# Swapping side chains in a minibinder against a bacterial cold-shock protein

The binder covered a patch of β-sheet on a bacterial cold-shock protein, where exposed aromatic side chains lay between loops bearing lysine, proline and aspartate.

Target sequence: MRRRGNLTGTVKWFNNKKGYGFIGREDGPDVFVHYSAILEEGYRSLSEGDFVEFDIVTGPKGPQAANVTKKKD

Starting minibinder, 81 residues: DEEEEEEEKIMDKLEKAMDKLMELAEEGSPEAAKRMTEVMGKLAAFLKKETKKVSPKFKKKVIKIFNSMYSWFQAVVKLIQ

A model of the two together, with the target as the first chain:
Amino acid sequence: MRRRGNLTGTVKWFNNKKGYGFIGREDGPDVFVHYSAILEEGYRSLSEGDFVEFDIVTGPKGPQAANVTKKKD
Amino acid sequence: DEEEEEEEKIMDKLEKAMDKLMELAEEGSPEAAKRMTEVMGKLAAFLKKETKKVSPKFKKKVIKIFNSMYSWFQAVVKLIQ
């Protein structure tokens, strides 16, 4: 069973050419995000300032975001 | 203009450093962790020098990105050790 976490954050920076960036959190370290973690069909990208929901998983490159969904206010 | 060129130079350095750090993190060896530390140290020195030449607004942006990279870097190195 897949469960969405209650983590939310704001994209601090996203490099669209390389497909990665960081999500800022109020109460924790910034979280690495790769474009493949985005749950949208089609063009998967993030922009500085996007509000997102996500989970944190531990991968071979350390902690990273998973199941990233963009939120509109 | 020269200010825009300096900003591009700084952003390019940040991107190249991040690419290298990601490669090293995937290797995941003690030697890779040592090299990641070296990359971060050289990046910090570069940014300290070069951000004196840019606007305070752009400098804040660079520091924010660097702090994200640094926080992530520390977590990765800790996992390797």

All structures and binding changes described here were computed for each variant, and none was measured.

The target's aromatic patch comprised Trp13, Tyr20, Phe22 and Phe32. The binder's first helix laid Met18 and Met22 against it, while its third helix supplied Ile65, Ser68 and Trp72. Every swap was made in the binder, and each design was compared with the working design, the best one up to that point.

## M11E and M22L

Swapping in M11E and M22L left predicted affinity about the same, so the starting design was retained. In helix 1, Met11 had only grazed the target's Trp13, and glutamate found no lasting partner. Leu22 covered the target's Tyr20 and Phe32 as methionine had, although the binder's Trp72 lost contact with Phe32.

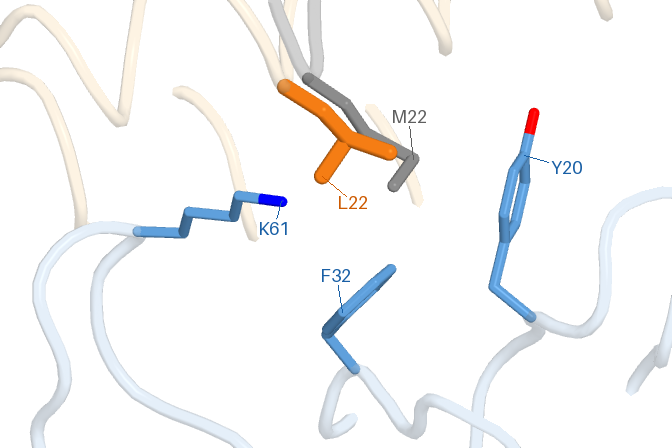
M22L beside target Tyr20, Phe32 and Lys61, with the old side chain gray, the new one orange and target residues blue. The close-ups each come from a single predicted structure, whose polar contacts are dashed; a bond that most other predictions lack is treated as absent in the text.

## M22L and A75I

M22L with A75I gave a predicted gain and became the working design. Leu22 again lay against the same target rings. In helix 3, Ala75 had reached only the target's Pro63, whereas the larger isoleucine also reached Pro29, plausibly burying more nonpolar surface. The binder's Ser68 gained packing and a hydrogen bond with target Trp13, while Trp72 again lost target Phe32. Neither swap was tested alone.

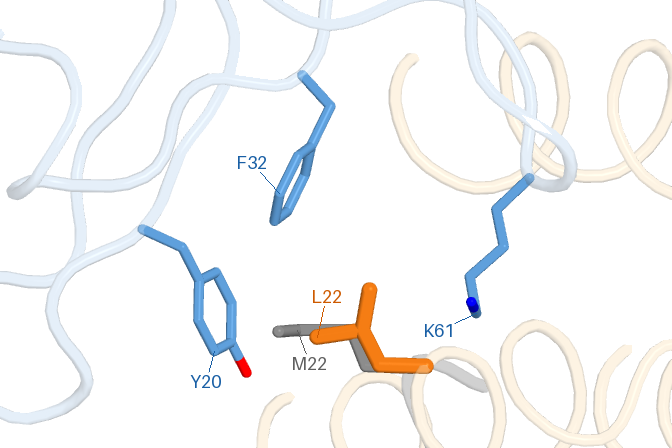
M22L near target Tyr20, Phe32 and Lys61.

## E8K and K64T

The pair E8K and K64T made little difference to expected affinity and was set aside. Position 8 had no steady target contact with either charge. In helix 3, Lys64 had rested on the target's Lys12 and formed a salt bridge with its Glu48. Threonine merely brushed target Trp13, suggesting that the lysine's contacts were dispensable.

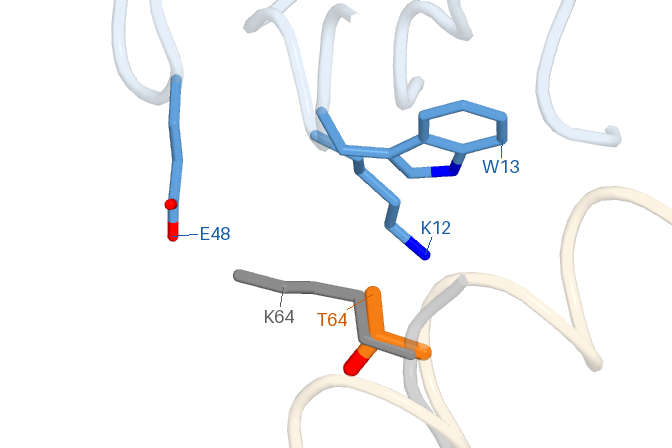
K64T with target Lys12, Trp13 and Glu48.

## D19E and A25Y

D19E and A25Y together were expected to reduce affinity and were dropped. In helix 1, Asp19 had packed and formed a salt bridge with the target's Lys18 while hydrogen bonding to its Tyr20. The longer glutamate kept only the salt bridge. Tyr25 reached target Gly62 as well as Lys61, but the binder's Glu26 and Leu22 lost their packing on Lys61 and Tyr20, respectively. Either enlargement could have disturbed the helix's fit.

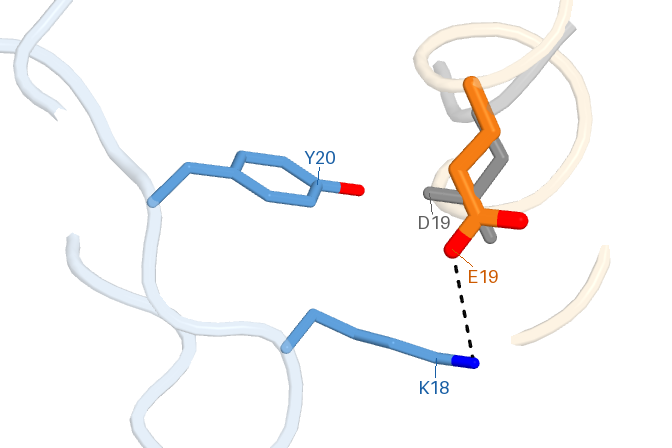
D19E beside target Lys18 and Tyr20.

## I65V and M69W

Predicted affinity held level with I65V and M69W, and neither was kept. Valine preserved position 65's contact with the target's Trp13. Met69 had scarcely reached that ring, whereas tryptophan met all four aromatics of the patch. However, the binder's Met18 lost target Phe22 and Phe32, so one side chain may simply have taken over surface from another.

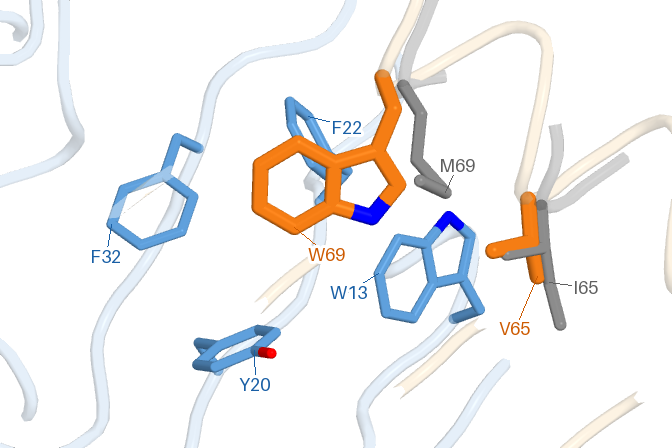
M69W and I65V against target Trp13, Tyr20, Phe22 and Phe32.

## D19R and L79V

A large predicted loss followed D19R and L79V, and both were discarded. The binder could not be placed reliably, leaving its new contacts unknown. Arginine put a positive charge where Asp19 had paired with the target's Lys18, making repulsion a plausible cause. Leu79 had only skimmed target Gly62, though its swap could also have contributed.

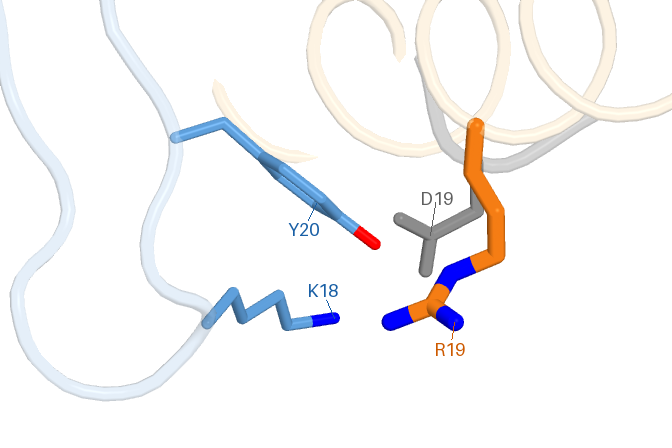
D19R with target Lys18 and Tyr20.

## K64I and S71Q

K64I and S71Q were expected to enhance affinity, and both entered the working design. In helix 3, Ile64 gave up the salt bridge to target Glu48 but stayed against Lys12, whose hydrocarbon stem can suit a nonpolar neighbor. Ser71 had lacked a steady partner, whereas the longer glutamine lay on the target's Pro29 and hydrogen bonded to the backbone of its Asp30. That reach may have helped, but the two contributions were not separated.

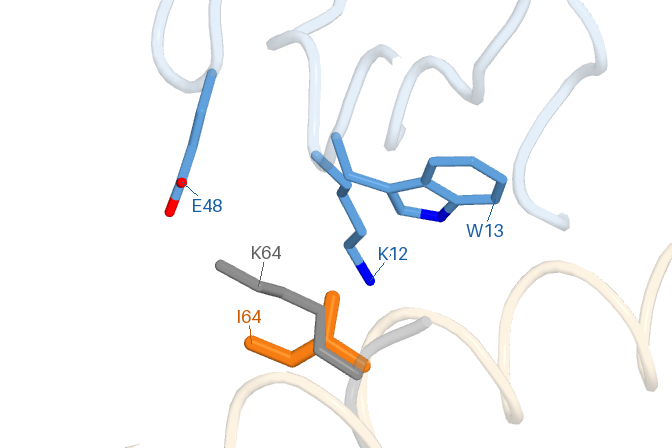
K64I near target Lys12, Trp13 and Glu48.

## S68Y and V76H

The design carrying S68Y and V76H suffered a large predicted loss and was rejected. Ser68 had nestled against the target's Trp13, Phe22 and Asp30, hydrogen bonding to Trp13 and Asp30. Val76 had lightly touched the target loop from Lys61 to Pro63. No dependable arrangement emerged for the new complex, but tyrosine was probably too bulky for the serine's niche, and histidine may have crowded the loop.

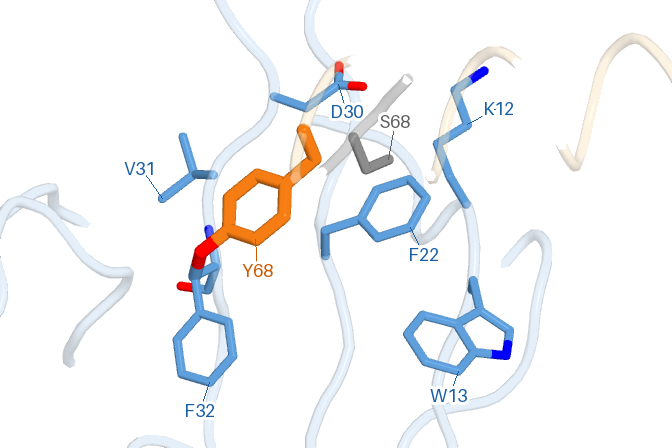
S68Y among target Trp13, Phe22, Asp30 and their neighbors.

## M69L and W72Y

Combining M69L with W72Y lowered predicted affinity, so the working design stood. Position 69 remained marginal to the interface. Trp72 had rested on the target's Phe22 and hydrogen bonded to its Lys61 backbone. Tyrosine kept both interactions, adding packing on target Phe32 and Pro63 and a hydrogen bond to the Pro63 backbone. These richer contacts did not explain the loss.

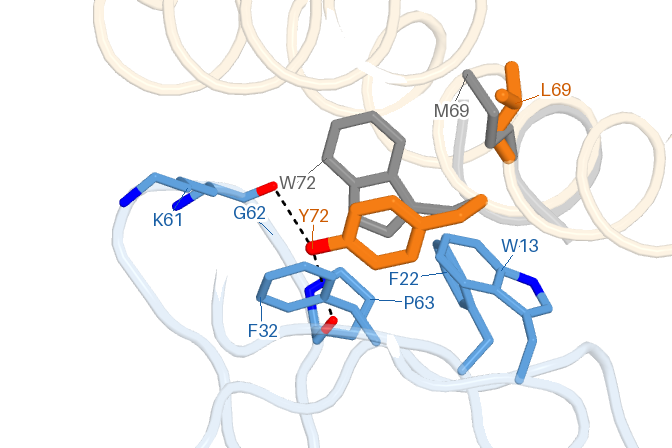
W72Y and M69L with target Trp13, Phe22, Phe32, Lys61 and Pro63.

## E2L and S29T

E2L and S29T produced no appreciable predicted change and were not carried forward. Neither position 2, at the start of helix 1, nor position 29, in a loop, engaged the target before or after.

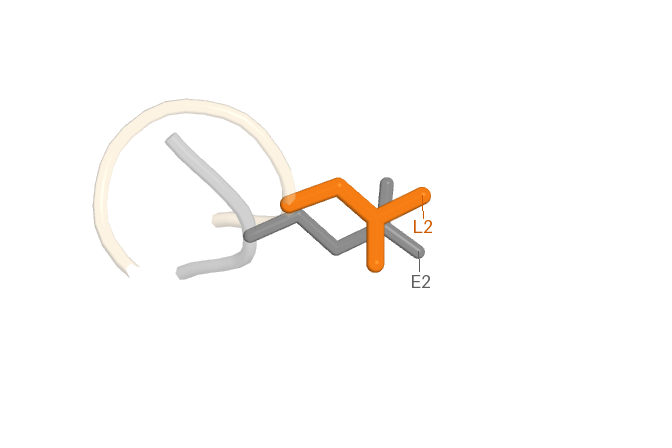
E2L, with no target residue close enough to draw.

## I65V and I75V

With I65V and I75V, expected affinity was essentially unchanged, and the working design kept both isoleucines. Val65 still met the target's Trp13, while Val75 held target Pro63 but lost Pro29. A smaller branched side chain apparently sufficed at both helix 3 sites.

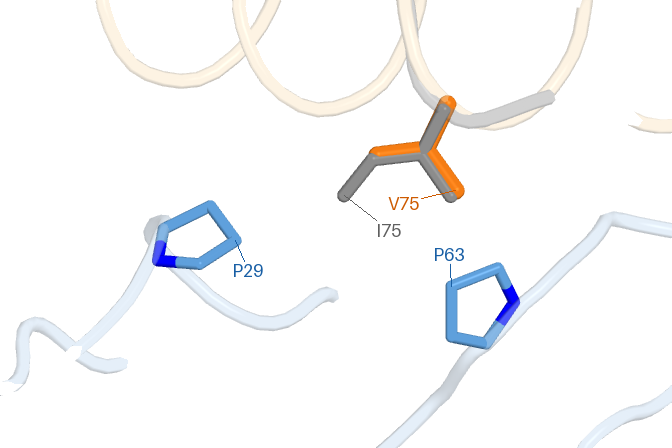
I75V beside target Pro29 and Pro63.

## E15L and K60R

The swaps E15L and K60R brought a predicted gain and were adopted. In helix 1, Glu15 had offered only a hydrogen bond to the target's Asn15. Leucine instead settled against target Trp13, Asn15 and Lys18, and its backbone hydrogen bonded to Tyr20. Position 60 stayed out of steady contact, so nonpolar packing by Leu15 was the likelier explanation.

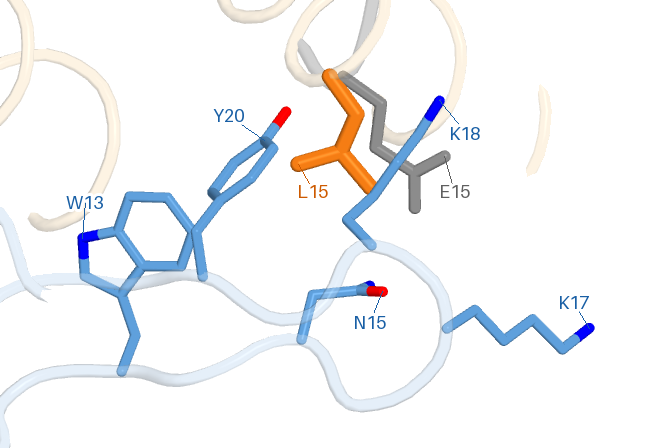
E15L among target Trp13, Asn15, Lys18 and Tyr20.

## E8K and W72Y

E8K with W72Y was expected to reduce affinity, and the pair was dropped. Lys8 found no target partner, and Tyr72 again added contacts with target Phe32 and Pro63. Because E8K had earlier been part of a neutral pair, suspicion fell on the tyrosine. Tryptophan's broader ring may have filled the space better.

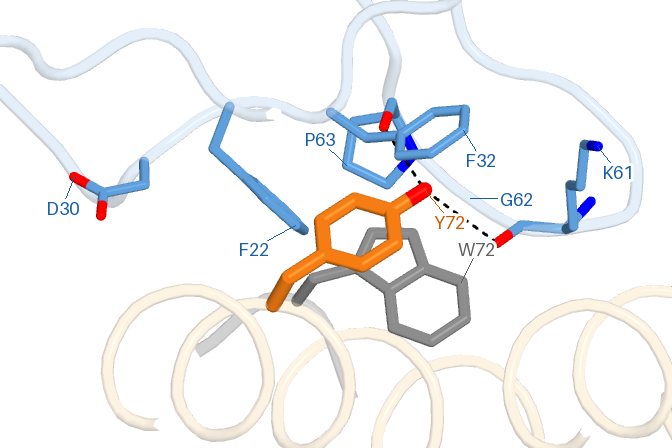
W72Y near target Phe22, Phe32, Lys61 and Pro63.

## A25S and I75R

Introducing A25S and I75R led to a predicted loss, and neither was retained. Ser25 still touched the target's Lys61, and Arg75 still spanned its Pro29 and Pro63, so the contacts gave no clear reason. Possibly a charged side chain suited the nonpolar proline rings poorly, or serine weakened helix 1.

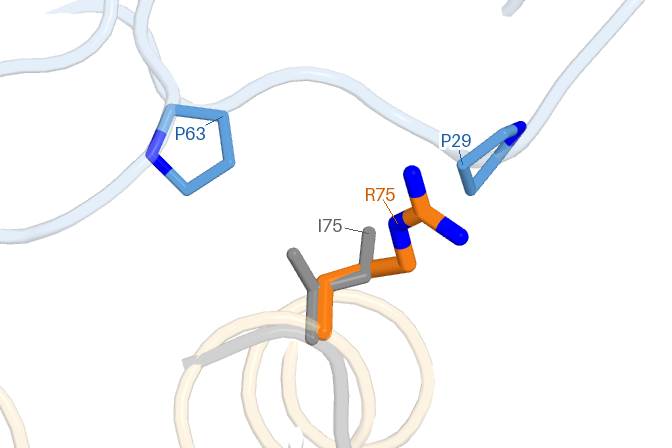
I75R with target Pro29 and Pro63.

## L22M and I75A

Predicted affinity fell sharply with L22M and I75A, which restored two starting residues, and the working design stayed as it was. Met22 kept the target's Tyr20 and Phe32 but lacked the contact leucine now made with its Lys61. Ala75 lost target Pro29 and hardly reached Pro63. The result supported the pairing of Leu22 and Ile75 without apportioning the credit.

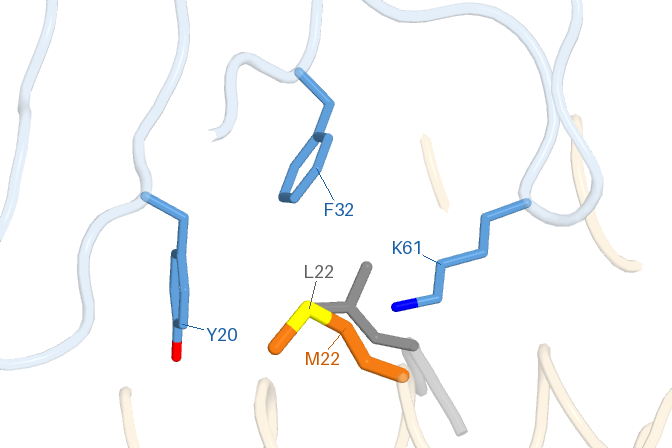
L22M beside target Tyr20, Phe32 and Lys61.

## L15Q and L22I

L15Q and L22I gave a predicted loss and were set aside. Gln15 hydrogen bonded to the target's Asn15 and kept its Lys18 and Tyr20 contacts, but no longer covered Trp13. Ile22, branched nearer the backbone than leucine, held target Tyr20 and Phe32 but missed Lys61. The new hydrogen bond seemingly did not repay the lost packing.

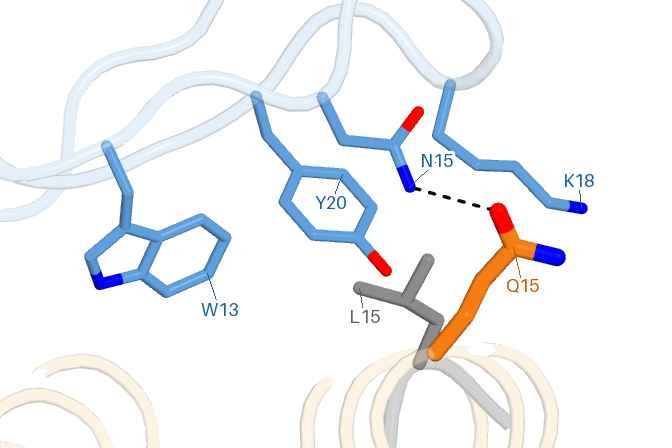
L15Q near target Trp13, Asn15, Lys18 and Tyr20.

## D1S and K16S

D1S and K16S were expected to enhance affinity and joined the working design. Neither the terminal position 1 nor position 16 in helix 1 had a steady target contact before or after, so the contacts left this gain unexplained.

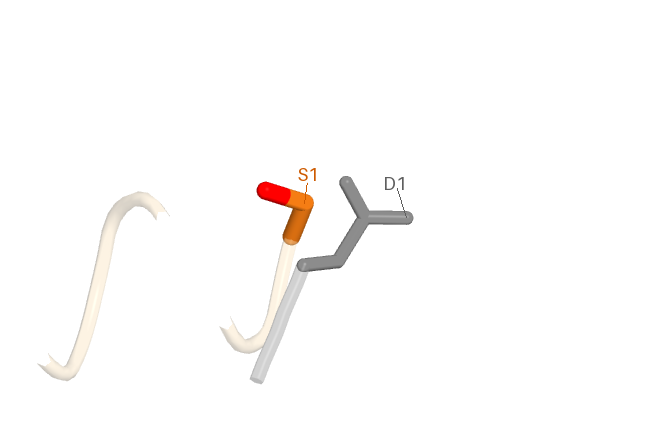
D1S, with no target residue near enough to show.

## K42S and W72Y

Pairing K42S with W72Y reduced predicted affinity, and both were discarded. Position 42, in helix 2, did not engage the target. Trp72 now met only target Phe22, while tyrosine again reached Phe32, Lys61 and Pro63 as well. The binder's Glu26 gained a salt bridge to target Lys61, but Leu15 lost target Asn15 and Ile75 lost target Pro63. Recurring losses with different companion swaps implicated W72Y.

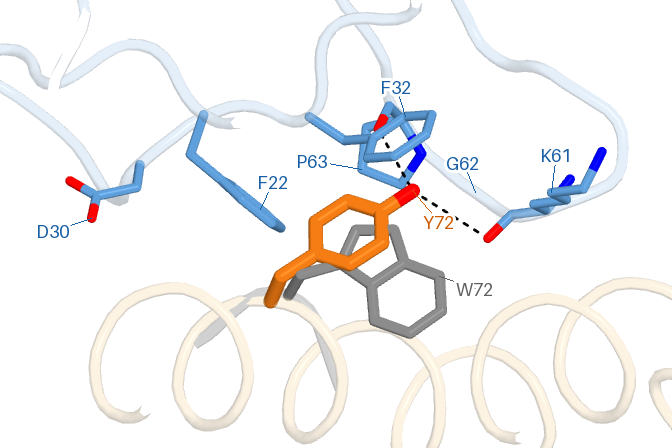
W72Y among target Phe22, Phe32, Lys61 and Pro63.

## L15E and V62A

L15E and V62A resulted in a predicted loss and were not kept. Glu15 exchanged leucine's packing for a hydrogen bond to the target's Asn15, while Trp72 regained its bond to the target's Lys61 backbone. This fitted a preference for leucine at position 15, although V62A, away from the target, could have loosened the binder's own fold.

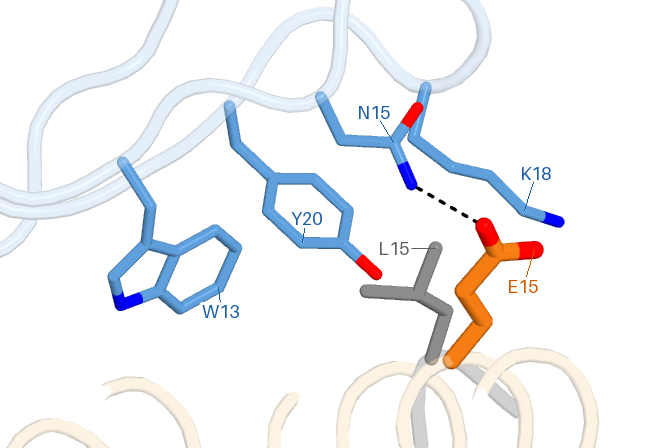
L15E beside target Trp13, Asn15, Lys18 and Tyr20.

## D1S, E15L, K16S, M22L, K60R, K64I, S71Q and A75I together

The best design carried these eight swaps. Its interface was confidently modelled, and it showed a large predicted gain over the start.

Final sequence: SEEEEEEEKIMDKLLSAMDKLLELAEEGSPEAAKRMTEVMGKLAAFLKKETKKVSPKFKRKVIIIFNSMYQWFQIVVKLIQ

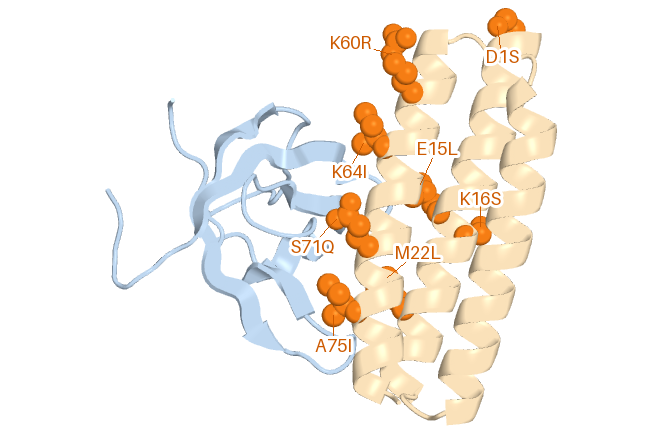
The final complex, with the target pale blue, the binder pale orange and side chains that differ from the start as orange spheres.

The predictions favored a binder that covered the target's aromatic patch with nonpolar side chains: Leu15, Met18 and Leu22 from helix 1, and Ile65 and Trp72 from helix 3. At the rim, they favored a branched hydrophobic residue at position 75 against target Pro63, with Ile64 on target Lys12, and Ala25 and Glu26 beside target Lys61. The preferred polar residues matched their partners in reach: Asp19 for target Lys18 and Tyr20, a small Ser68 for target Trp13 and Asp30, and Gln71 for the Asp30 backbone.

Because swaps came in pairs, the choices to avoid remained inferences. Predicted losses accompanied polar residues at binder position 15, a longer or positive side chain at 19, bulk at 68, tyrosine at 72, and alanine or arginine at 75. Extra contacts alone did not ensure a predicted gain.